Design review of a minibinder against a bacterial macro domain

The starting design is a 65-residue minibinder that sets its first strand alongside an exposed strand of its target, a bacterial macro domain-containing protein. Computation supplies every structure described here and every verdict on whether binding rises, falls or holds; nothing was measured.

Target sequence: MPVNPKCVIEIGIANAIHSAAGIEMREECSQYMDRRRAQYGKDYEEPNGQALLTAGYNLPAEHVIHTVGPIVYGKLTEDLKEDLRNCYKNVLKCCVEHGIRFVAFCCISTGEFHFPNDEAARIAVEEVRKFLEKHEENFDRILFNVFKDVDRALYQELV

Starting design: VSIEVYRSSSPLSIVLADADDDDEIVDLDLTKPPTREQAERVARMWRRRGRPVASLPPAYLEALR

Co-folded model of the target and the binder:
Amino acid sequence: MPVNPKCVIEIGIANAIHSAAGIEMREECSQYMDRRRAQYGKDYEEPNGQALLTAGYNLPAEHVIHTVGPIVYGKLTEDLKEDLRNCYKNVLKCCVEHGIRFVAFCCISTGEFHFPNDEAARIAVEEVRKFLEKHEENFDRILFNVFKDVDRALYQELV
Amino acid sequence: VSIEVYRSSSPLSIVLADADDDDEIVDLDLTKPPTREQAERVARMWRRRGRPVASLPPAYLEALR
């Protein structure tokens, strides 16, 4: 089995990732959006949950997968939950498409995006488990990278 | 396949792991230069993947000096 580096999923730490990776990563993301707008019109906006793979550039990771998680401005709705589910689904699909066997997720949408930590953790673990029912052989390790005590406790209970 | 939880040391960190070393996790705070130890661990992962160590990002090459 080939050994693959971790892939970093950036939400909430995007500025740190782009600063560490350098301007070429921002330019690749910008070129991607230019292509989408050429395809779908200048006013096209990427839906929440889309995934984009780039190289790591000046990061030691081989790849970074970029996604946009939902921002919760008020009540947590079923549409916002589905947006978060799509983040996990699309990142995992991206991994399979590119032969990525190690992925580390950050806690998507829970910090400045205000998604409740307990609901976010349940969605994250559920989506990974559902995806693996059909794609277990495509992965060696999936890590949930957590920082806050609340997230550690939630994820450890759920995994 | 394993599903794992890792507690990072910083809210602005990435985590690297290697399938051939189940206990090898490198926790990298993106706001700080790597330590020599961190750079050595990244270099080992790089070599296992057939990537030249000379192609490491500059901060990692500096930490190895």

Binder residues 2, 4, 6 and 8 form backbone hydrogen bonds along the target from Asp140 to Val146, extending its sheet. The binder's Ile3 and Val5 rest against a largely hydrophobic surface that includes the target's Val128, Leu132, Phe144, Tyr155 and Val159. Farther away, side chains from the binder's other strands and both helices gather around the target's Pro60. Each variant is built on and compared with the template, the best design so far. All mutations are in the binder.

The first variant is R7V/P58V. Arg7, on the first strand, lies against the target's Val146, Phe147 and Arg152, hydrogen-bonds to the Phe147 backbone and forms a salt bridge with Asp149. Pro58, in the second helix, only grazes the target's Asn58. The variant ranks about level, and the starting design remains the template. Val7 touches just the target's Arg152, and Val58 makes no lasting contact. The salt bridge appears dispensable, perhaps because removing arginine also relieves repulsion from Arg152.

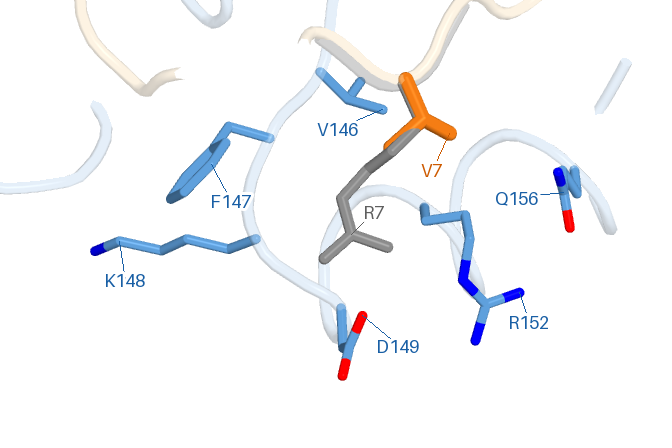
R7V beside the target's Phe147, Asp149 and Arg152, with the old side chain gray, the new one orange and target residues blue. Each close-up shows one of several predicted models, with close polar atoms joined by dashes; only those that persist from model to model count as bonds in the text.

R7K/L16V/A17W revisits Arg7 and alters the second strand, where Leu16 contacts the target's Lys6, Pro60 and Ala61, and Ala17 brushes Phe102 and its neighbors. Predicted binding is essentially unchanged, so the template stays. Lys7 preserves the salt bridge, Val16 still reaches the target's Pro60 and Ala61, and Trp17 spreads across Lys6, Phe102, Asp140 and Arg141. That extra coverage brings no net gain in this combination.

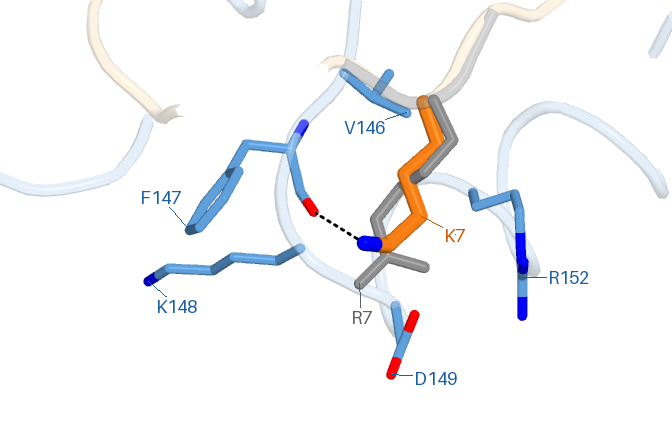
R7K with the target's Phe147, Asp149 and Arg152.

E4S/A17P replaces the lightly engaged Ala17 along with Glu4, which forms a salt bridge with the target's Arg141 and leans on Leu143. The modelled interface improves, and this variant becomes the template. Ser4 keeps the strand pairing and hydrogen-bonds to the target's Arg141, while Pro17 settles against Phe102. The binder's Arg49 also gains a salt bridge with the target's Glu62. Proline may help by stiffening the second strand while offering a compact nonpolar surface, but neither mutation is tested alone.

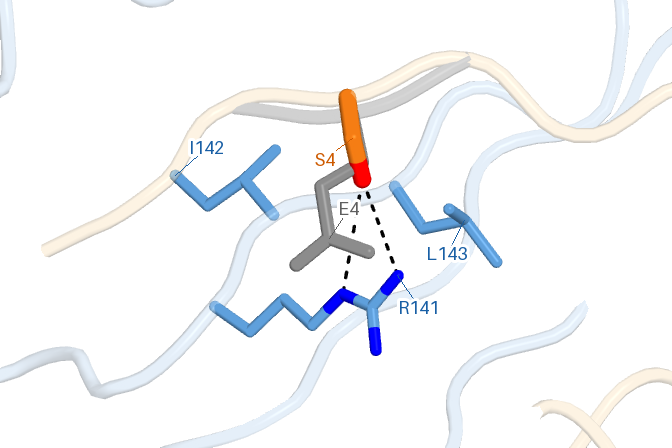
E4S with the target's Arg141, Ile142 and Leu143.

In V5N/I25E/P58H, Val5 starts out against the target's Val146, Tyr155, Gln156 and Val159, Ile25 of the third strand against Arg141, and Pro58 at the fringe. The variant is predicted to weaken binding. Asn5 retains only the target's Tyr155, and His58 finds no regular partner. Glu25 gains a salt bridge with the target's Arg141, but this plausibly cannot repay the cost of putting a polar amide into the hydrophobic patch.

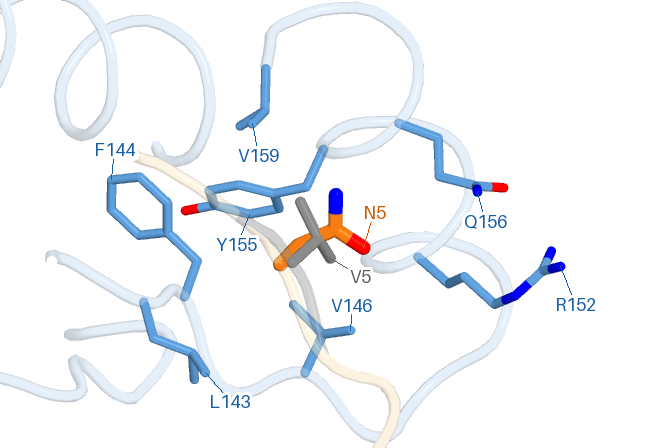
V5N among the target's Val146, Tyr155, Gln156 and Val159.

S9E/S10D/P58D makes three peripheral positions acidic. The two loop serines skim the target's Phe147, as Pro58 does its Asn58. This variant ranks lower. The new side chains gain nothing, and nearby the binder loses Ser8's side-chain bond to the target's Val146 backbone and Ser13's backbone bond to Asn145. Adjacent negative charges may distort the loop that positions those bonds.

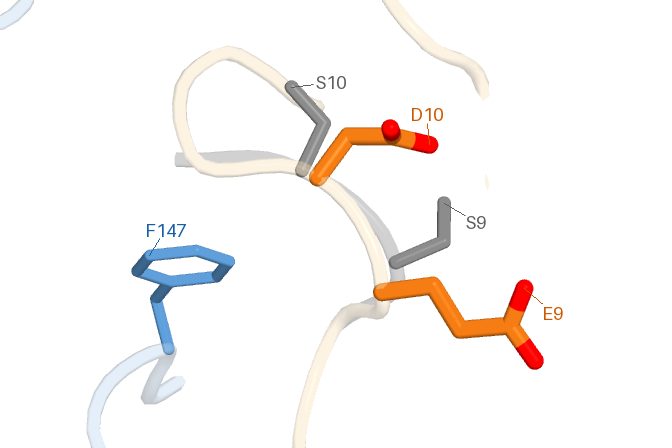
S9E and S10D near the target's Phe147.

Next comes A19I/E24P/Y60E. Ala19 has no consistent target contact, Glu24 is marginally in touch with the target's Arg141, and Tyr60, in the second helix, lies against the target's Pro60. The modelled interaction gets weaker. Ile19 and Pro24 stay clear of the target, and Glu60 scarcely reaches it. Aromatic rings pair well with proline, so losing the tyrosine is a likely cause, although Pro24 could also disturb its loop.

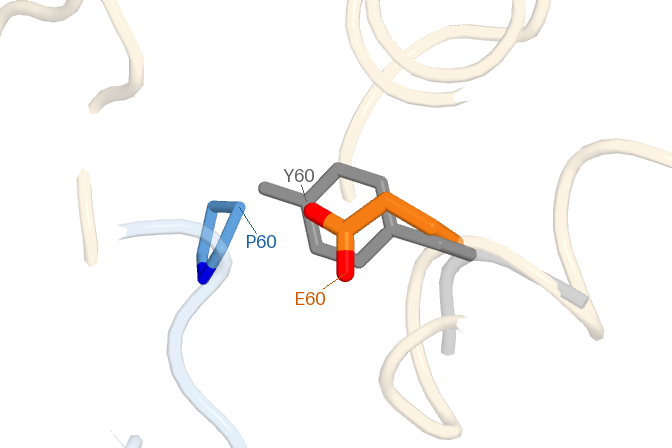
Y60E beside the target's Pro60.

I14N/L16K changes two second-strand residues: in this template Ile14 touches the target's Ile9 and Leu59, and Leu16 its Cys7, Pro60 and Ala61. The modelled interface deteriorates. Asn14 shifts to the target's Pro60, and Lys16 offers only a hydrogen bond to that residue's backbone. Polar groups probably make poor substitutes for aliphatic ones over this nonpolar surface.

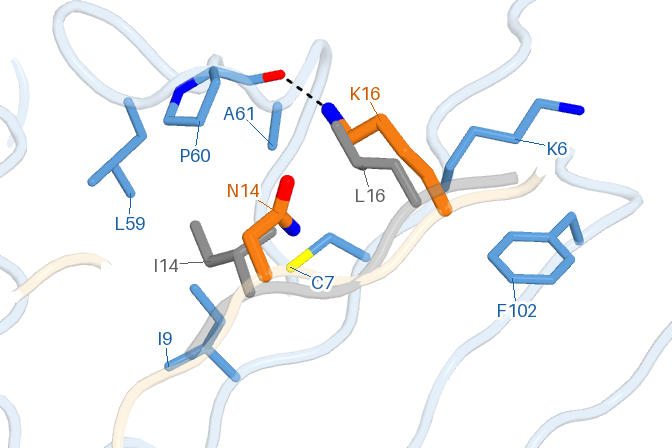
L16K and I14N with the target's Cys7, Ile9, Leu59, Pro60 and Ala61.

V15K/D23K/W46E affects three regions. Val15 sits against the target's Leu143 and Asn145, Asp23 lightly touches Arg141, and Trp46, from the first helix, meets Pro60. The variant ranks far lower, and no reliable binding arrangement emerges, so its contacts cannot be read. Charges replacing valine and tryptophan could damage the interface, the binder's own fold, or both.

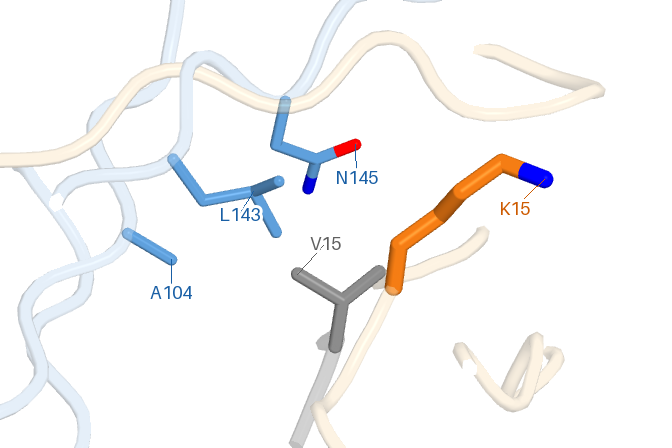
V15K, overlaid on the template's pose, with the target's Ala104, Leu143 and Asn145.

V15S/R49F pairs another replacement of Val15 with one of Arg49, a first-helix residue that contacts the target's Asn4 and Lys6 and forms the salt bridge with Glu62. Predicted binding weakens sharply. The binder shifts on the target, Ser15 hydrogen-bonds to the target's Asn145, and Phe49 has no stable partner. Together with the previous variant, this suggests that position 15 needs a nonpolar side chain, though neither isolates it.

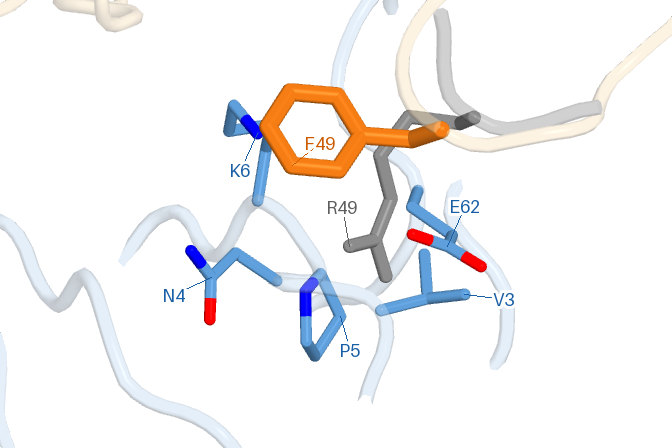
R49F near the target's Asn4, Lys6 and Glu62.

In Y6F/D22N/E24D, Tyr6 is a strand-pairing residue whose side chain covers the target's Leu143. Asp22 has a backbone hydrogen bond with the target's Arg141, which Glu24 grazes. The modelled interaction holds steady, and the template is retained. Phe6 and Asn22 reproduce the old contacts, and Asp24 remains peripheral. The tyrosine hydroxyl seems unnecessary, as does the bond from Ser4 to the target's Arg141, which disappears here.

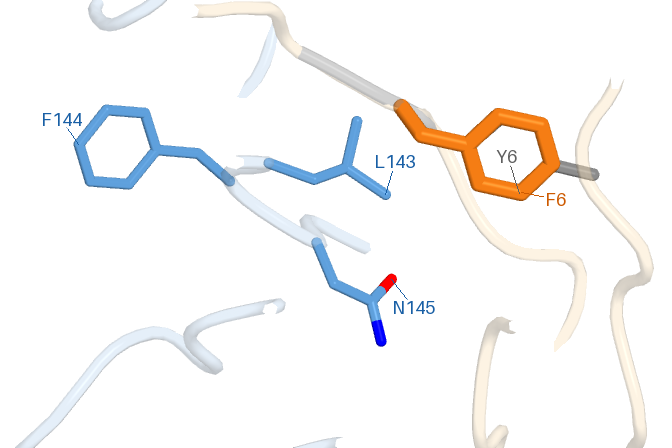
Y6F with the target's Leu143, Phe144 and Asn145.

S2D/L16G/D22S changes Ser2, whose backbone pairs with the target's Asp140 and Ile142, together with Leu16 beside the target's Pro60 and Asp22 beside its Arg141. The modelled interface deteriorates severely. Asp2 adds a salt bridge with the target's Arg141, but Ser22 loses the backbone bond, and Gly16 gives up all of leucine's contacts. Glycine probably both leaves a gap and loosens the second strand.

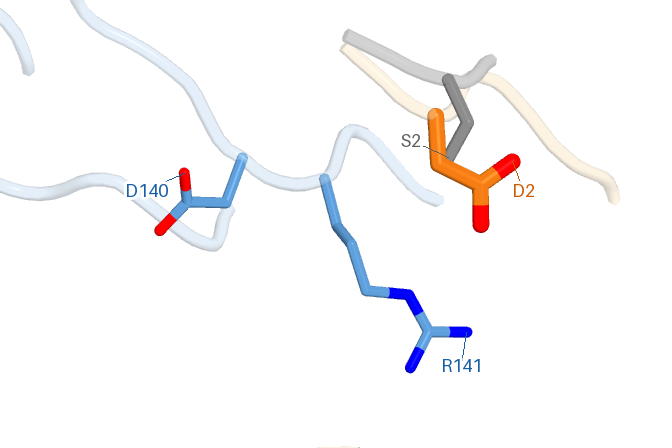
S2D with the target's Asp140 and Arg141.

S2Q/L28R/R49H again replaces the strand-pairing Ser2 and the salt-bridging Arg49, plus Leu28, which meets the target's Pro60 from the third strand. The combination is predicted to impair binding. Gln2 hydrogen-bonds to the target's Arg141 and Arg28 still touches Pro60, but His49 disengages and the binder's Trp46 loses its Pro60 contact. A charge at position 28 may unsettle this hydrophobic cluster, though the other mutations could contribute.

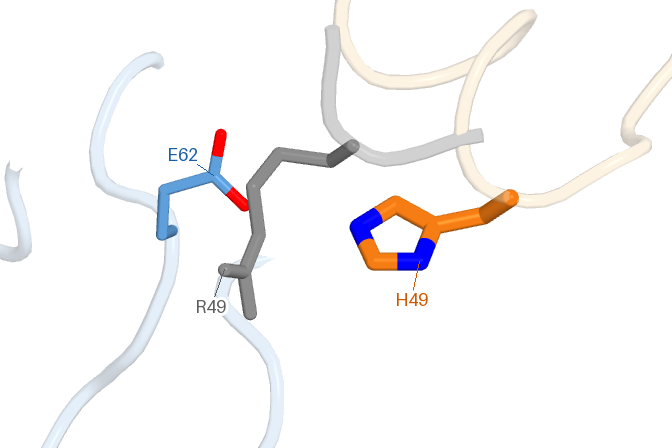
R49H and the target's Glu62, with the old binder overlaid on the new pose.

P57D/Y60N concerns the start of the second helix, where the binder's Pro57 rests on the target's Asn58 and Tyr60 on the target's Pro60. The modelled interaction gets much weaker. Neither new residue maintains contact. As with Y60E, a polar replacement forfeits the ring contact, and removing the proline may also change how the helix sits.

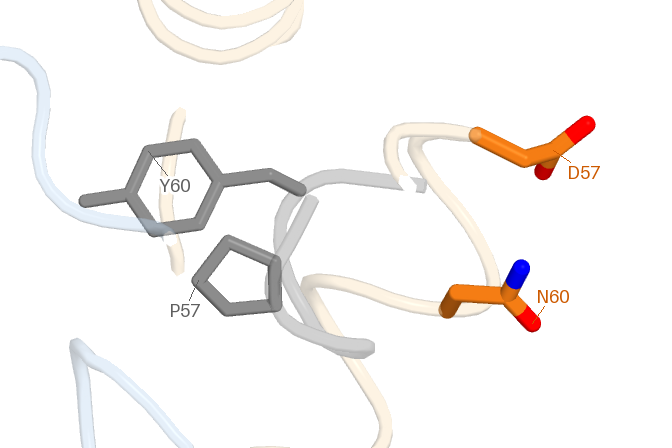
P57D and Y60N, with the old binder overlaid on the new pose and no target residue close enough to be drawn.

S2D/L16V/P17I combines the aspartate at strand-pairing position 2 with changes to Leu16, which touches the target's Cys7, Pro60 and Ala61, and Pro17, which touches Phe102. It ranks lower. Asp2 again pairs with the target's Arg141, Val16 keeps Pro60 and Ala61, and Ile17 reaches Cys7, Phe102, Arg141 and Leu143. However, the binder's Ser13 loses its bond to the target's Asn145, and Val15 loses Leu143. Since L16V was tolerated earlier, the aspartate or the loss of proline is the likelier cause.

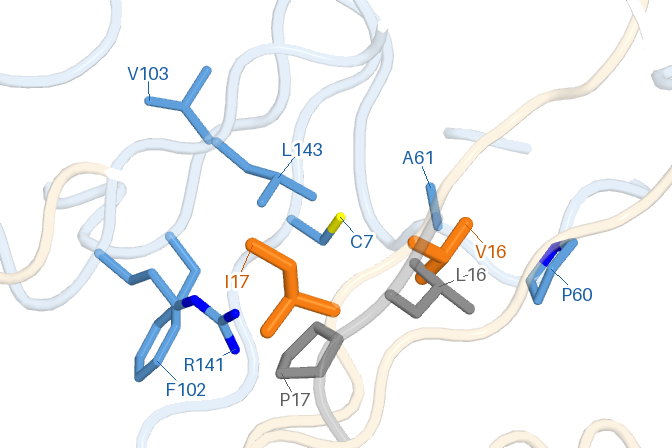
P17I and L16V with the target's Cys7, Pro60, Ala61, Phe102, Arg141 and Leu143.

Y6M/S13A/I25M replaces Tyr6 over the target's Leu143, Ser13 with its backbone bond to Asn145, and Ile25 against Arg141. Binding is predicted to be greatly impaired. Met6 keeps the same partners and Met25 adds the target's Phe102, while Ala13 loses the bond. The contacts hardly explain so large a drop; flexible methionines may support the sheet less well than aromatic and branched residues.

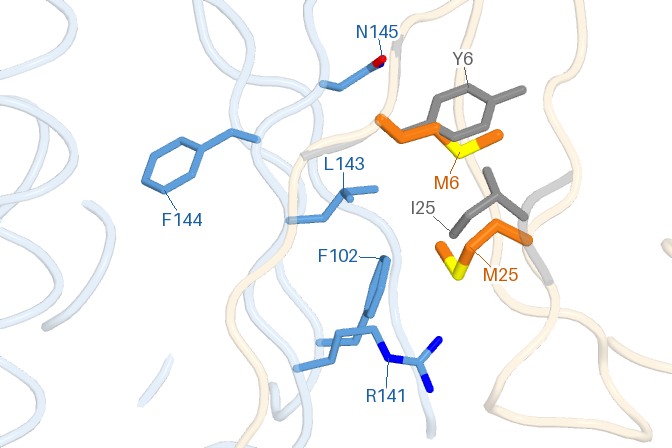
Y6M and I25M with the target's Phe102, Arg141 and Leu143.

R7D/I14L reverses the charge of Arg7, the partner of the target's Asp149, and reshapes Ile14, which touches the target's Ile9 and Leu59. The modelled interaction gets weaker. Asp7 forms a salt bridge with the target's Arg152 but leaves Phe147, and Leu14 moves over to Pro60 and Ala61. Aspartate is a poor strand former and would sit near the acidic Asp149. Alternatively, isoleucine's shape may matter, since both of its replacements lose the same contacts.

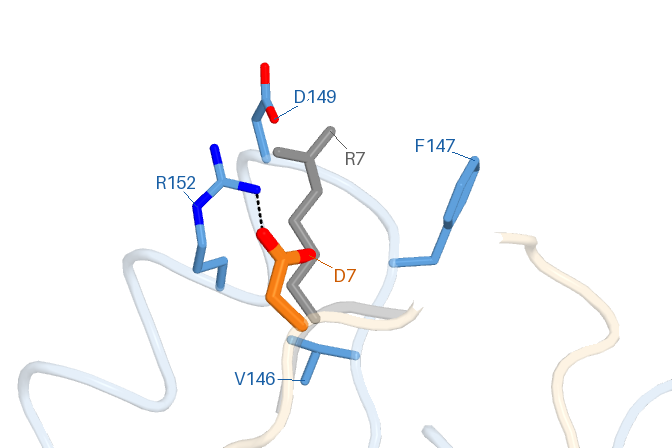
R7D among the target's Val146, Phe147, Asp149 and Arg152.

S2T/D22P/M45I alters Ser2 and Asp22, both bonded to the target through their backbones, and Met45, a first-helix residue only just reaching the target's Pro60. The variant is predicted to strengthen binding and becomes the template. Thr2 and Pro22 keep those bonds, while Ile45 has no persistent target contact. Elsewhere, the binder's Ile25 gains the target's Leu143 and Trp46 gains Ala61, while Val15 and Leu16 lose those same partners, respectively. Contacts alone do not account for the gain. Threonine favors strands and proline restricts loops, so the binder may be better prearranged, but no single mutation can be credited.

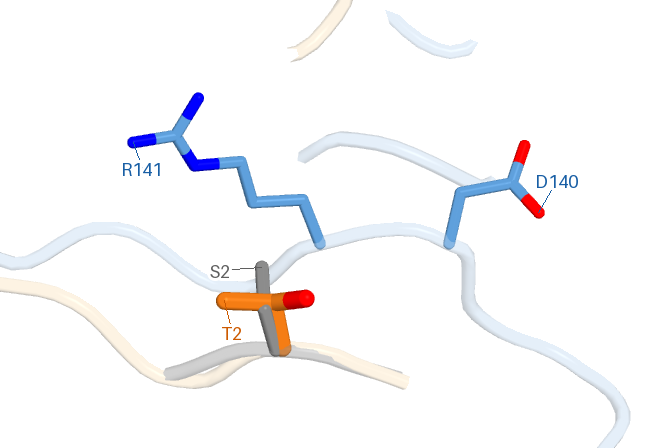
S2T with the target's Asp140 and Arg141.

R7L/S9T/R49T replaces Arg7, paired with the target's Asp149, Ser9 at the edge of its Phe147, and Arg49, which now touches its Pro5 and pairs with Glu62. The ranking is about the same, and the template stands. Leu7 covers the target's Val146, Phe147 and Arg152, while Thr9 and Thr49 make only glancing contact. Both salt bridges vanish without a net penalty, so losing the Glu62 pairing is unlikely to explain, by itself, the earlier variants at position 49.

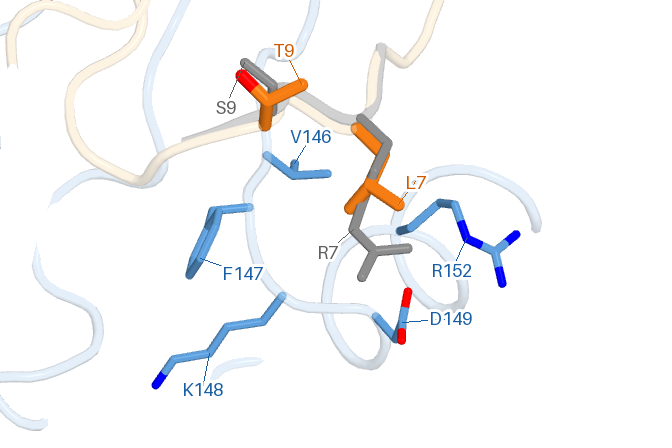
R7L and S9T with the target's Val146, Phe147, Asp149 and Arg152.

The best design overall is therefore S2T/E4S/A17P/D22P/M45I. It ranks far higher than the start, and its interface is modelled with confidence.

Final design: VTISVYRSSSPLSIVLPDADDPDEIVDLDLTKPPTREQAERVARIWRRRGRPVASLPPAYLEALR

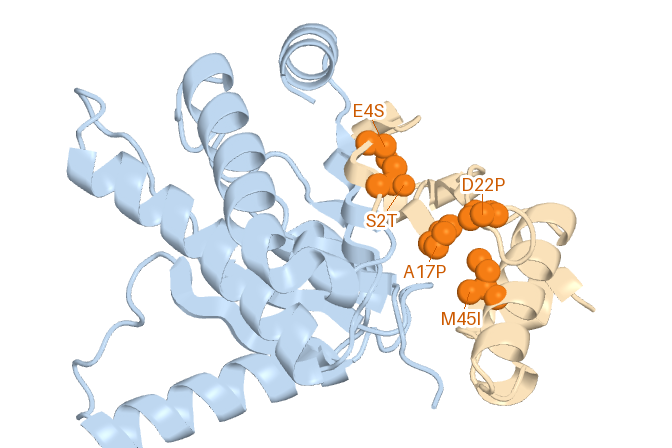
The final complex, with the target pale blue, the binder pale orange and side chains that differ from the start as orange spheres.

The predictions favor a binder that extends the target's sheet from Asp140 to Val146 through backbone bonds at positions 2, 4, 6 and 8. Because mutations came in groups, the side-chain preferences are inferences. They point to small hydroxyl residues at 2 and 4, branched hydrophobic residues at 3 and 5, and an aromatic ring at 6 over the target's Leu143. The second strand does best with isoleucine at 14, valine at 15 and an aliphatic residue at 16, and the best design has prolines at 17 and 22. Around the target's Pro60 and Asn58, the predictions favor keeping the binder's Leu28, Trp46, Pro57 and Tyr60.

Position 7 tolerates basic or aliphatic side chains, and position 49 arginine or threonine. The changes to avoid are polar or charged replacements at the hydrophobic contacts, glycine at 16 and acidic residues at positions 7, 9 and 10. Added salt bridges to the target's Arg141 or Arg152 appear only in lower-ranking variants, so the modelled interface seems to depend more on strand pairing and well-fitted nonpolar contacts than on charge pairs.